The target is a bacterial four helix bundle protein.

Target sequence: MKITKFQDLEIWQLAIDLVILVYKLSNGVKFTRDFGLRDQVRRAVVSIVSNIAEGFEMNNNNDFIRFLRIAKGSTGEVKTQLIIAWRLNYISEAEFKDVLAKLDMLSLKIGKFISYLLSKRKNKEFTTR

Starting binder: DEEEDLKAYAKQFKKIIKKSLEAVKIAKELNPDGSLQDELDRLVKVLKRAEKGAKKVIDAINS

Co-folded model of the target and the binder:
């Protein structure tokens, strides 16, 4: 596997997996009845994917980096909301540790990809990746 | 080979878009109250535009 190739697609795949996971977790018996927190975490995790996808439609690196930074911020928002859900016993410790690991991995990969794009910006315009 | 890499990228990009559309369908099924339907529909529109773009790249390489 080529570690640096298709980093943007790897990020997108993790984000999609997280959308499914967060919707399933927030559909748990206690969690689904907290409409406020449920809607907030679902909106935040969808925002991760939406911003990555919007970044792919841009044909310059500055806009792509901007959308990636917004997506990275949304990973932190989801993390905060899931910490609250865990403290309220809406999700188990095992479920929380699993989703938190995936969120931290995604945040790290987005940050690394932003750094990669910044290192390329001085010499070439980035069109799709 | 750069052309072969671009073809592989476009094919993988198209697969991820299809999985994303499936994920949105699952999210809609798990959110019957509809509070996020407009946002999910907007995401579908963005994803379908991206799929069309990926198809154009693949077709250009194969032609």
């Amino acid at each position: 596997m080529k570690i640096t190739k298709f980093q943007d697609l790897e990020i997108w795949q993790l984000a999609i997996d997280l959308v499914i996971l967060v919707y399933k977790l927030s559909n748990g018996v206690k969690f689904t009845r907290d409409f406020g927190l449920r809607d907030q975490v679902r909106r935040a995790v969808v925002s991760i994917v939406s911003n990555i996808a919007e970044g792919f439609e841009m044909n310059n690196n500055n806009d792509f980096i901007r959308f990636l930074r917004i997506a990275k911020g949304s990973t932190g928002e989801v993390k905060t909301q899931l910490i609250i859900a865990w403290r309220l016993n809406y999700i188990s410790e095992a479920e929380f540790k699993d989703v938190l690991a995936k969120l931290d991995m995604l945040s790290l990969k987005i940050g690394k990809f932003i750094s990669y794009l910044l290192s390329k910006r001085k010499n070439k315009e980035f069109t799709t990746r | 080979d750069e052309e072969e890499d671009l073809k592989a990228y476009a094919k993988q990009f198209k697969k991820i878009i299809k999985k994303s559309l499936e994920a949105v369908k699952i999210a809609k099924e798990l959110n019957p109250d509809g509070s996020l339907q407009d946002e999910l529909d907007r995401l579908v529109k963005v994803l379908k535009r991206a799929e069309k773009g990926a198809k154009k790249v693949i077709d250009a390489i194969n032609s």

All the structures and binding effects below were predicted by computation, not measured.

The first variant, E39→N with K52→R, likely made the binder tighter than the starting design. In the binder's second helix, E39 had formed a salt bridge with target R43, whereas the smaller, neutral asparagine rested against target V46. Position 52 had no stable contact with either side chain, and binder L36 picked up target D39. Neither mutation could be credited alone, but both were kept in the template, the best design so far, on which each new variant was built.

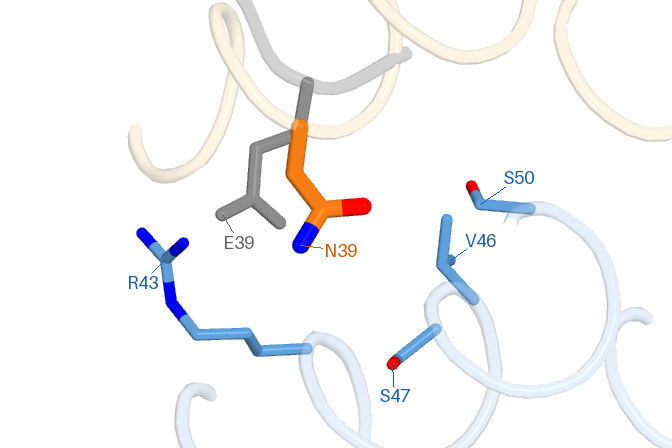
E39→N near target R43 and V46, with the old side chain gray, the new one orange and target residues blue. Each close-up shows one of several predicted models, with close polar atoms joined by dashes; the text counts only contacts that most of the models share.

Predicted binding strength for A8→K seemed far lower than for the template. The alanine, in the first helix, had only grazed target F6, and with lysine the complex could not be modelled reliably. So faint a contact did not explain the drop.

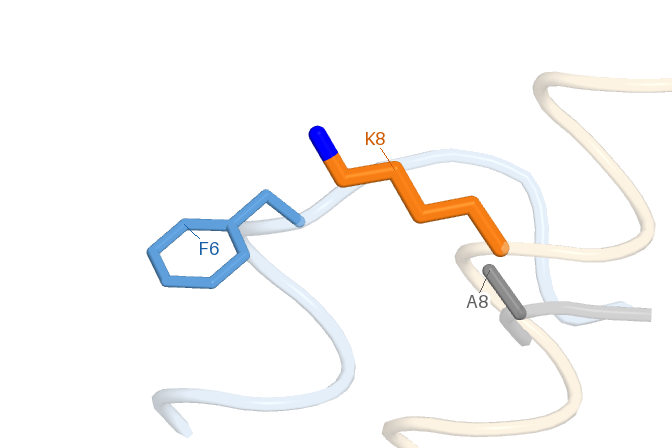
A8→K beside target F6.

For L30→Q, the computed call was that binding was sharply down. Late in the first helix, the leucine had lain against target Y23 and K24, and glutamine left no dependable docking. A polar amide was presumably a poor partner for the tyrosine ring and the lysine's hydrocarbon stem.

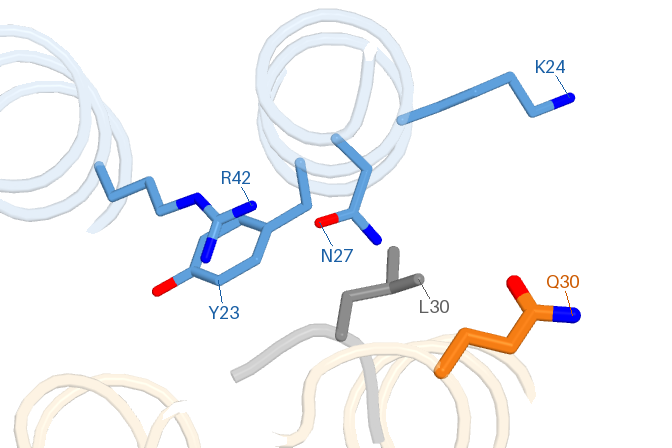
L30→Q with target Y23, K24, N27 and R42.

Relative to the template, Y9→W with I16→S was predicted to bind much worse. In the first helix, Y9 had touched target F6, D8 and L9 and hydrogen bonded to that aspartate, while binder I16 had covered target L9 and W12. The variant's placement was uncertain. The larger ring may not have fitted, or serine may have left a hydrophobic patch uncovered.

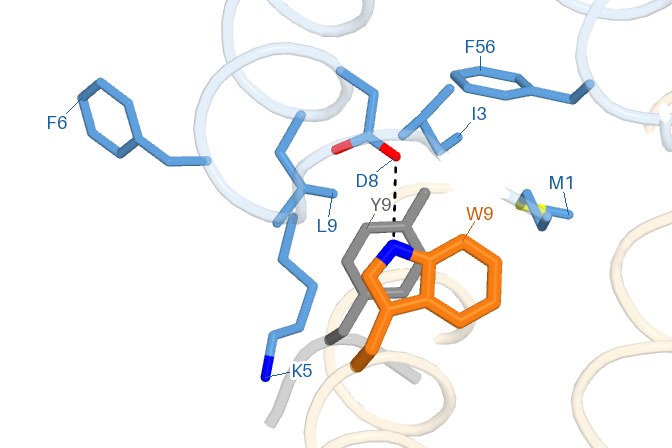
Y9→W among target F6, D8, L9 and their neighbors.

D33→S seemed to diminish predicted affinity greatly. This aspartate, in the loop between the binder's helices, had formed a salt bridge with target R38. Serine could not supply the charge, which may be why no convincing binding mode emerged.

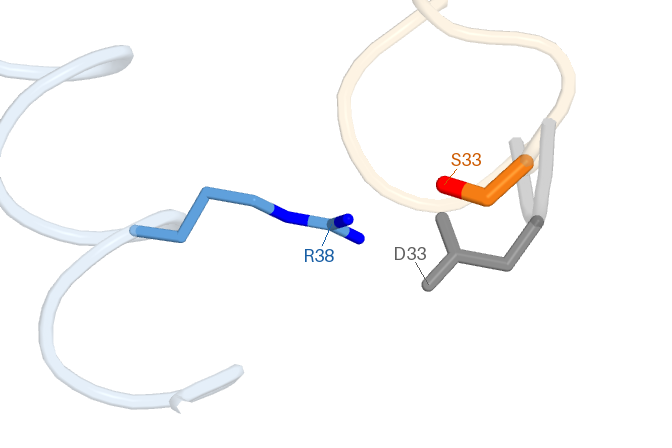
D33→S near target R38.

L47→I appeared to improve modelled binding by a wide margin. In the second helix, leucine had pressed against target W12, which isoleucine only brushed. New contacts formed elsewhere: binder Q12 met target L9, and binder N31 and S35 hydrogen bonded to target R42 and R38, respectively. Isoleucine branches closer to the backbone, and that shape perhaps let the whole binder seat better. It joined the template.

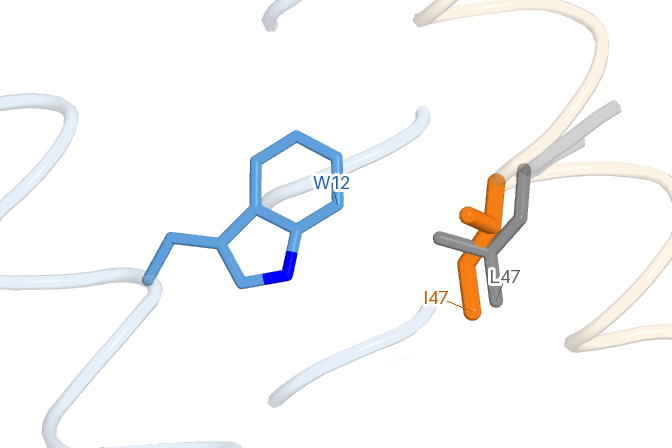
L47→I next to target W12.

D5→N with S20→K likely made a far looser binder, by prediction. Both sat in the first helix, where D5 had paired with target K5, and S20 had hydrogen bonded to target W12 and touched target I16. No trustworthy complex resulted. Losing the salt bridge or crowding a lysine into the serine's space could each have been responsible.

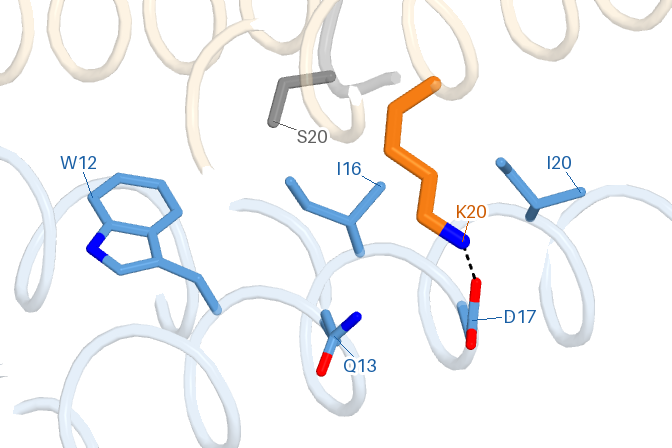
S20→K with target W12, Q13, I16, D17 and I20.

Computed binding strength for A23→K was far below the template's. The lysine kept this first-helix alanine's contacts with target I16 and I20 and added a salt bridge to target D17. However, binder L43 lost target S50, and binder V46 lost target E54. The long side chain may have nudged the second helix away, costing more than the charge pair returned.

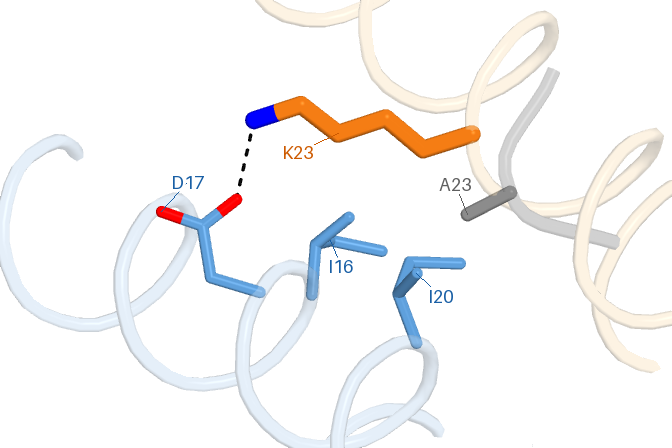
A23→K with target I16, D17 and I20.

For Y9→E with F13→I, predicted binding was steeply down. Binder Y9 had lain on target F6, D8 and L9, and F13, a turn along the helix, on target L9, W12 and F56. Without these rings the model found no reliable arrangement. Reduced hydrophobic cover was a plausible cause, as was placing a glutamate near target D8.

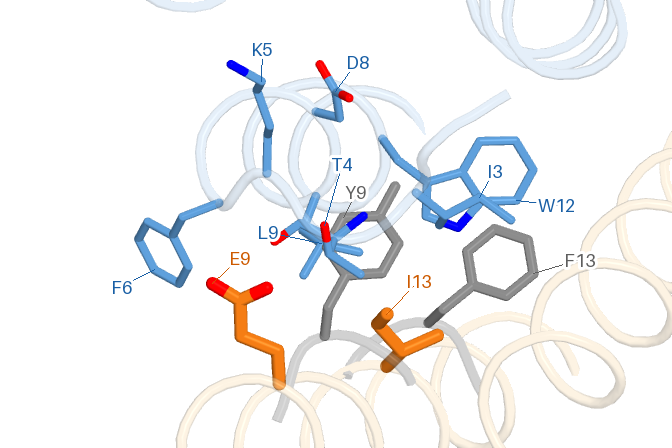
Y9→E and F13→I around target F6, D8, L9 and W12.

Q12→E with I47→L probably bound much worse than the template, according to the calculation. In the first helix, glutamate kept only a trace of the glutamine's contact with target L9. Leucine 47 regained its contact with target W12, while binder A23 lost target I16. Undoing the earlier isoleucine gain could have accounted for the result, so the glutamate's share was unclear.

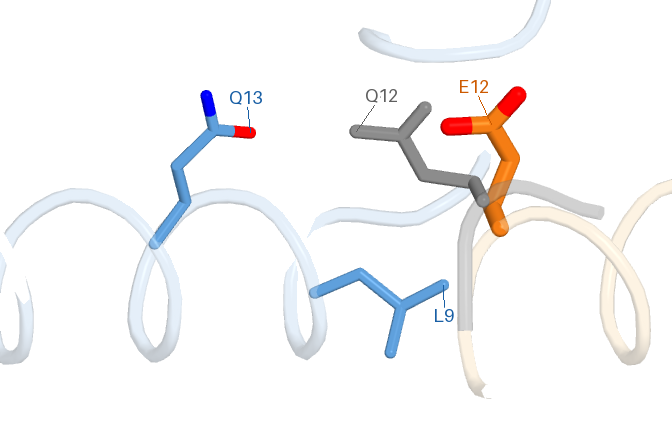
Q12→E near target L9 and Q13.

L30→M with R49→K seemed to diminish computed affinity. Methionine still lay on target Y23 and K24, and its backbone hydrogen bonded to target R42. In the second helix, R49 had formed salt bridges with target E54 and E57, whereas lysine merely touched E57. The hydrogen bonds from binder N31 and S35 also went. Arginine's broad charged tip may have suited the glutamates better, though the methionine could have contributed.

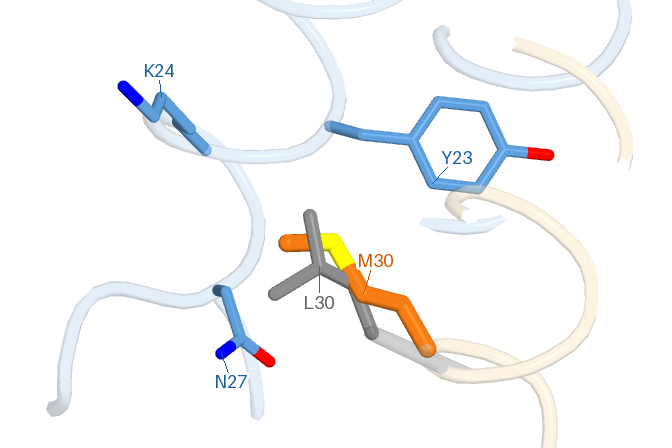
L30→M with target Y23, K24 and N27.

L21→E with L36→E appeared to improve predicted binding. Position 21, in the first helix, had no lasting target contact before or after. In the loop, L36 had rested on target D39 and R43. The glutamate instead hydrogen bonded to target Y23 and formed salt bridges with target R38 and R42, which plausibly outweighed its closeness to the negative D39.

The binder also shifted. Its Y9 traded target D8 for I3, its K15 and K19 reached target Q13, its F13 left target F56, and its I17 left target W12. Both mutations were carried forward, their separate effects unknown.

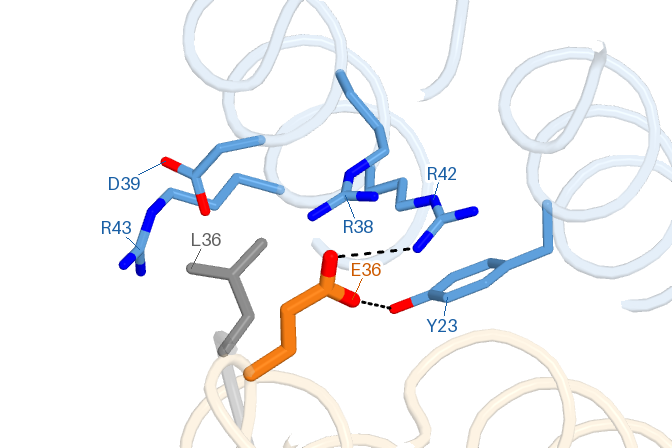
L36→E among target Y23, R38, D39, R42 and R43.

I16→L with A23→K likely loosened modelled binding a great deal. Binder I16 had nestled against target L9, W12 and Q13, and A23 against target I20. The variant had no well-defined position on the target. Since the lysine had already fared badly alone, little could be concluded about the leucine.

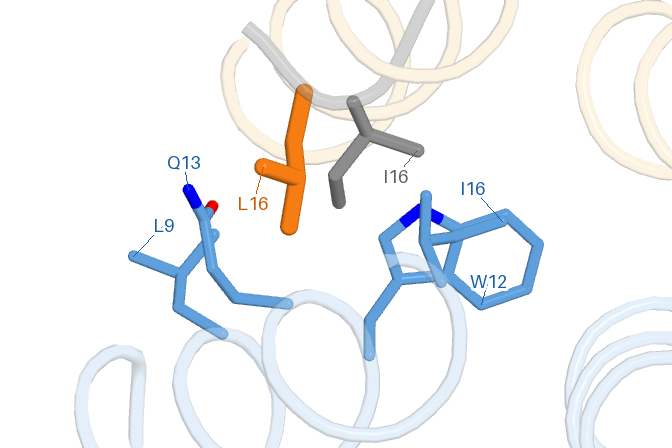
I16→L with target L9, W12, Q13 and I16.

When A8→K was tried again, predicted binding strength seemed higher than for the current template. The alanine had by now been packed against target F6, while lysine held no consistent contact. Binder Y9 gained target Q7, binder F13 gained target F6, and binder I16 met target I16, although binder Q12 and K15 let go of target Q13. The same mutation had been very costly earlier, so its effect apparently depended on the intervening changes, perhaps on the shifted docking. This time it was kept.

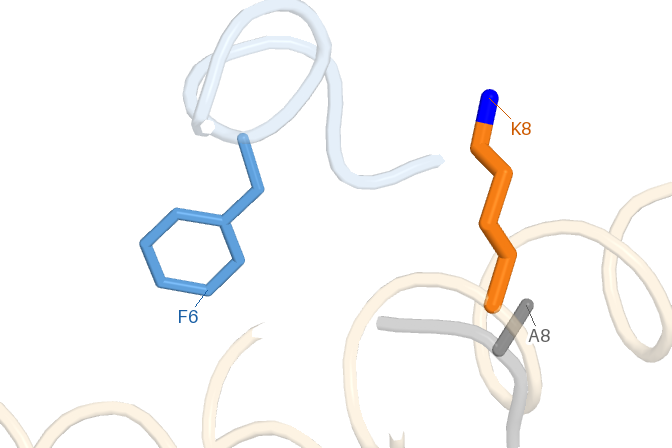
A8→K beside target F6.

For Q12→Y with A50→I, the predicted call was binding far down. Binder Q12 had touched target L9, and A50, in the second helix, had sat against target W12. Both replacements were bulkier, and either might have caused crowding, but the modelled complex was too uncertain to tell.

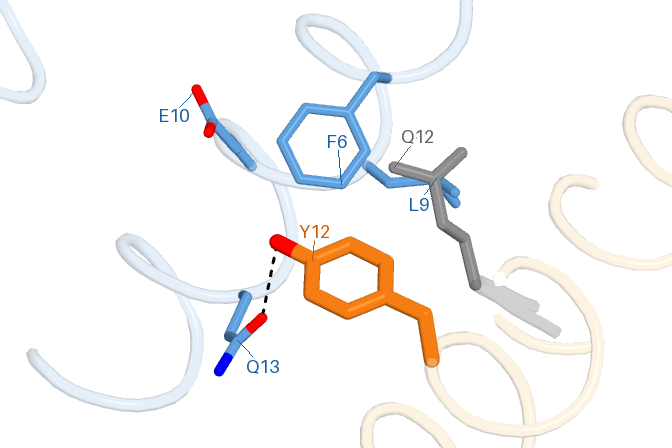
Q12→Y near target F6, L9, E10 and Q13.

Relative to the template, V46→W was expected to bind much worse. This second-helix valine had fitted among target W12, V49 and A53. Tryptophan gave no credible docking, probably because its double ring was too large for the space.

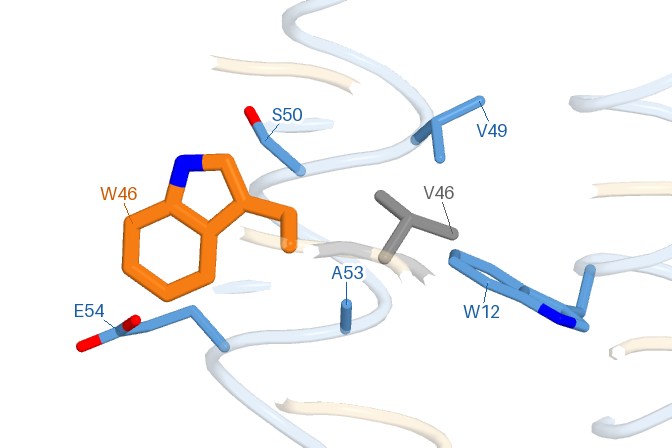
V46→W among target W12, V49, S50, A53 and E54.

R42→Q seemed to diminish predicted affinity. In the second helix, binder R42 had stretched across target V46 and S47. Glutamine kept the valine contact and swapped S47 for a hydrogen bond to target S50. Binder Y9 gained a hydrogen bond to the backbone of target F6, binder E36 gained a salt bridge with target R38, and binder K56 no longer sat near the like-charged target K5. These mostly favorable-looking changes did not explain the loss.

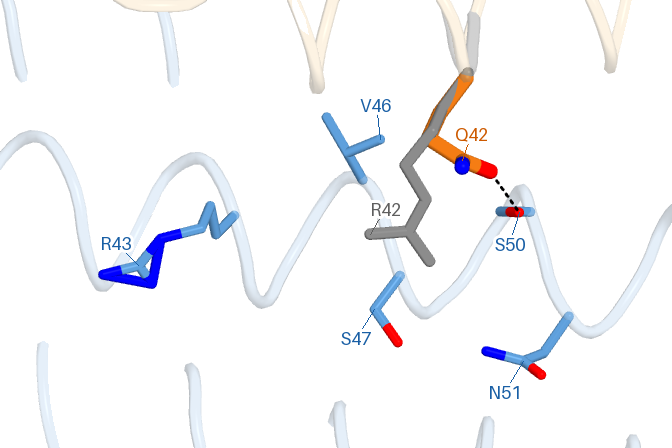
R42→Q with target R43, V46, S47, S50 and N51.

The best design overall carried A8→K, L21→E, L36→E, E39→N, L47→I and K52→R. It was predicted to bind far better than the starting design, with a confidently modelled interface.

Final binder: DEEEDLKKYAKQFKKIIKKSEEAVKIAKELNPDGSEQDNLDRLVKVIKRAERGAKKVIDAINS

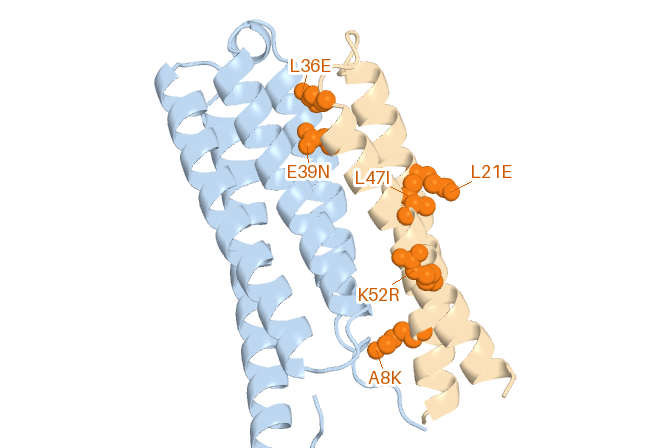
The final complex, with the target pale blue, the binder pale orange and the side chains that differ from the start as orange spheres.

For this target, the predictions favored close-fitting hydrophobic cover over target F6, L9, W12 and I16, supplied by aromatics at binder 9 and 13 and isoleucine at 16. They also favored modest side chains nearby: alanine at binder 23 against target I20, valine at 46 against target W12, V49 and A53, and isoleucine over leucine at 47. Binder 30 did best as leucine against target Y23 and K24. The preferences at binder 9, 13 and 16, like that for alanine at 50, came only from paired mutations and were less certain.

Around that core, the favored designs had acidic loop residues at binder 33 and 36 for the region of target R38 and R42, and asparagine at 39, which ended up hydrogen bonded to target Y23. They had arginines at binder 49 and 52 facing the acidic patch of target E54 and E57, and another at 42 lying along target V46 and S47.

The predictions argued against long or bulky side chains at binder 23 and 46, a polar amide at 30, and replacing the aspartate at 33 with serine. An extra salt bridge or hydrogen bond did not guarantee a better prediction, and a mutation's effect on one template did not always carry over to another.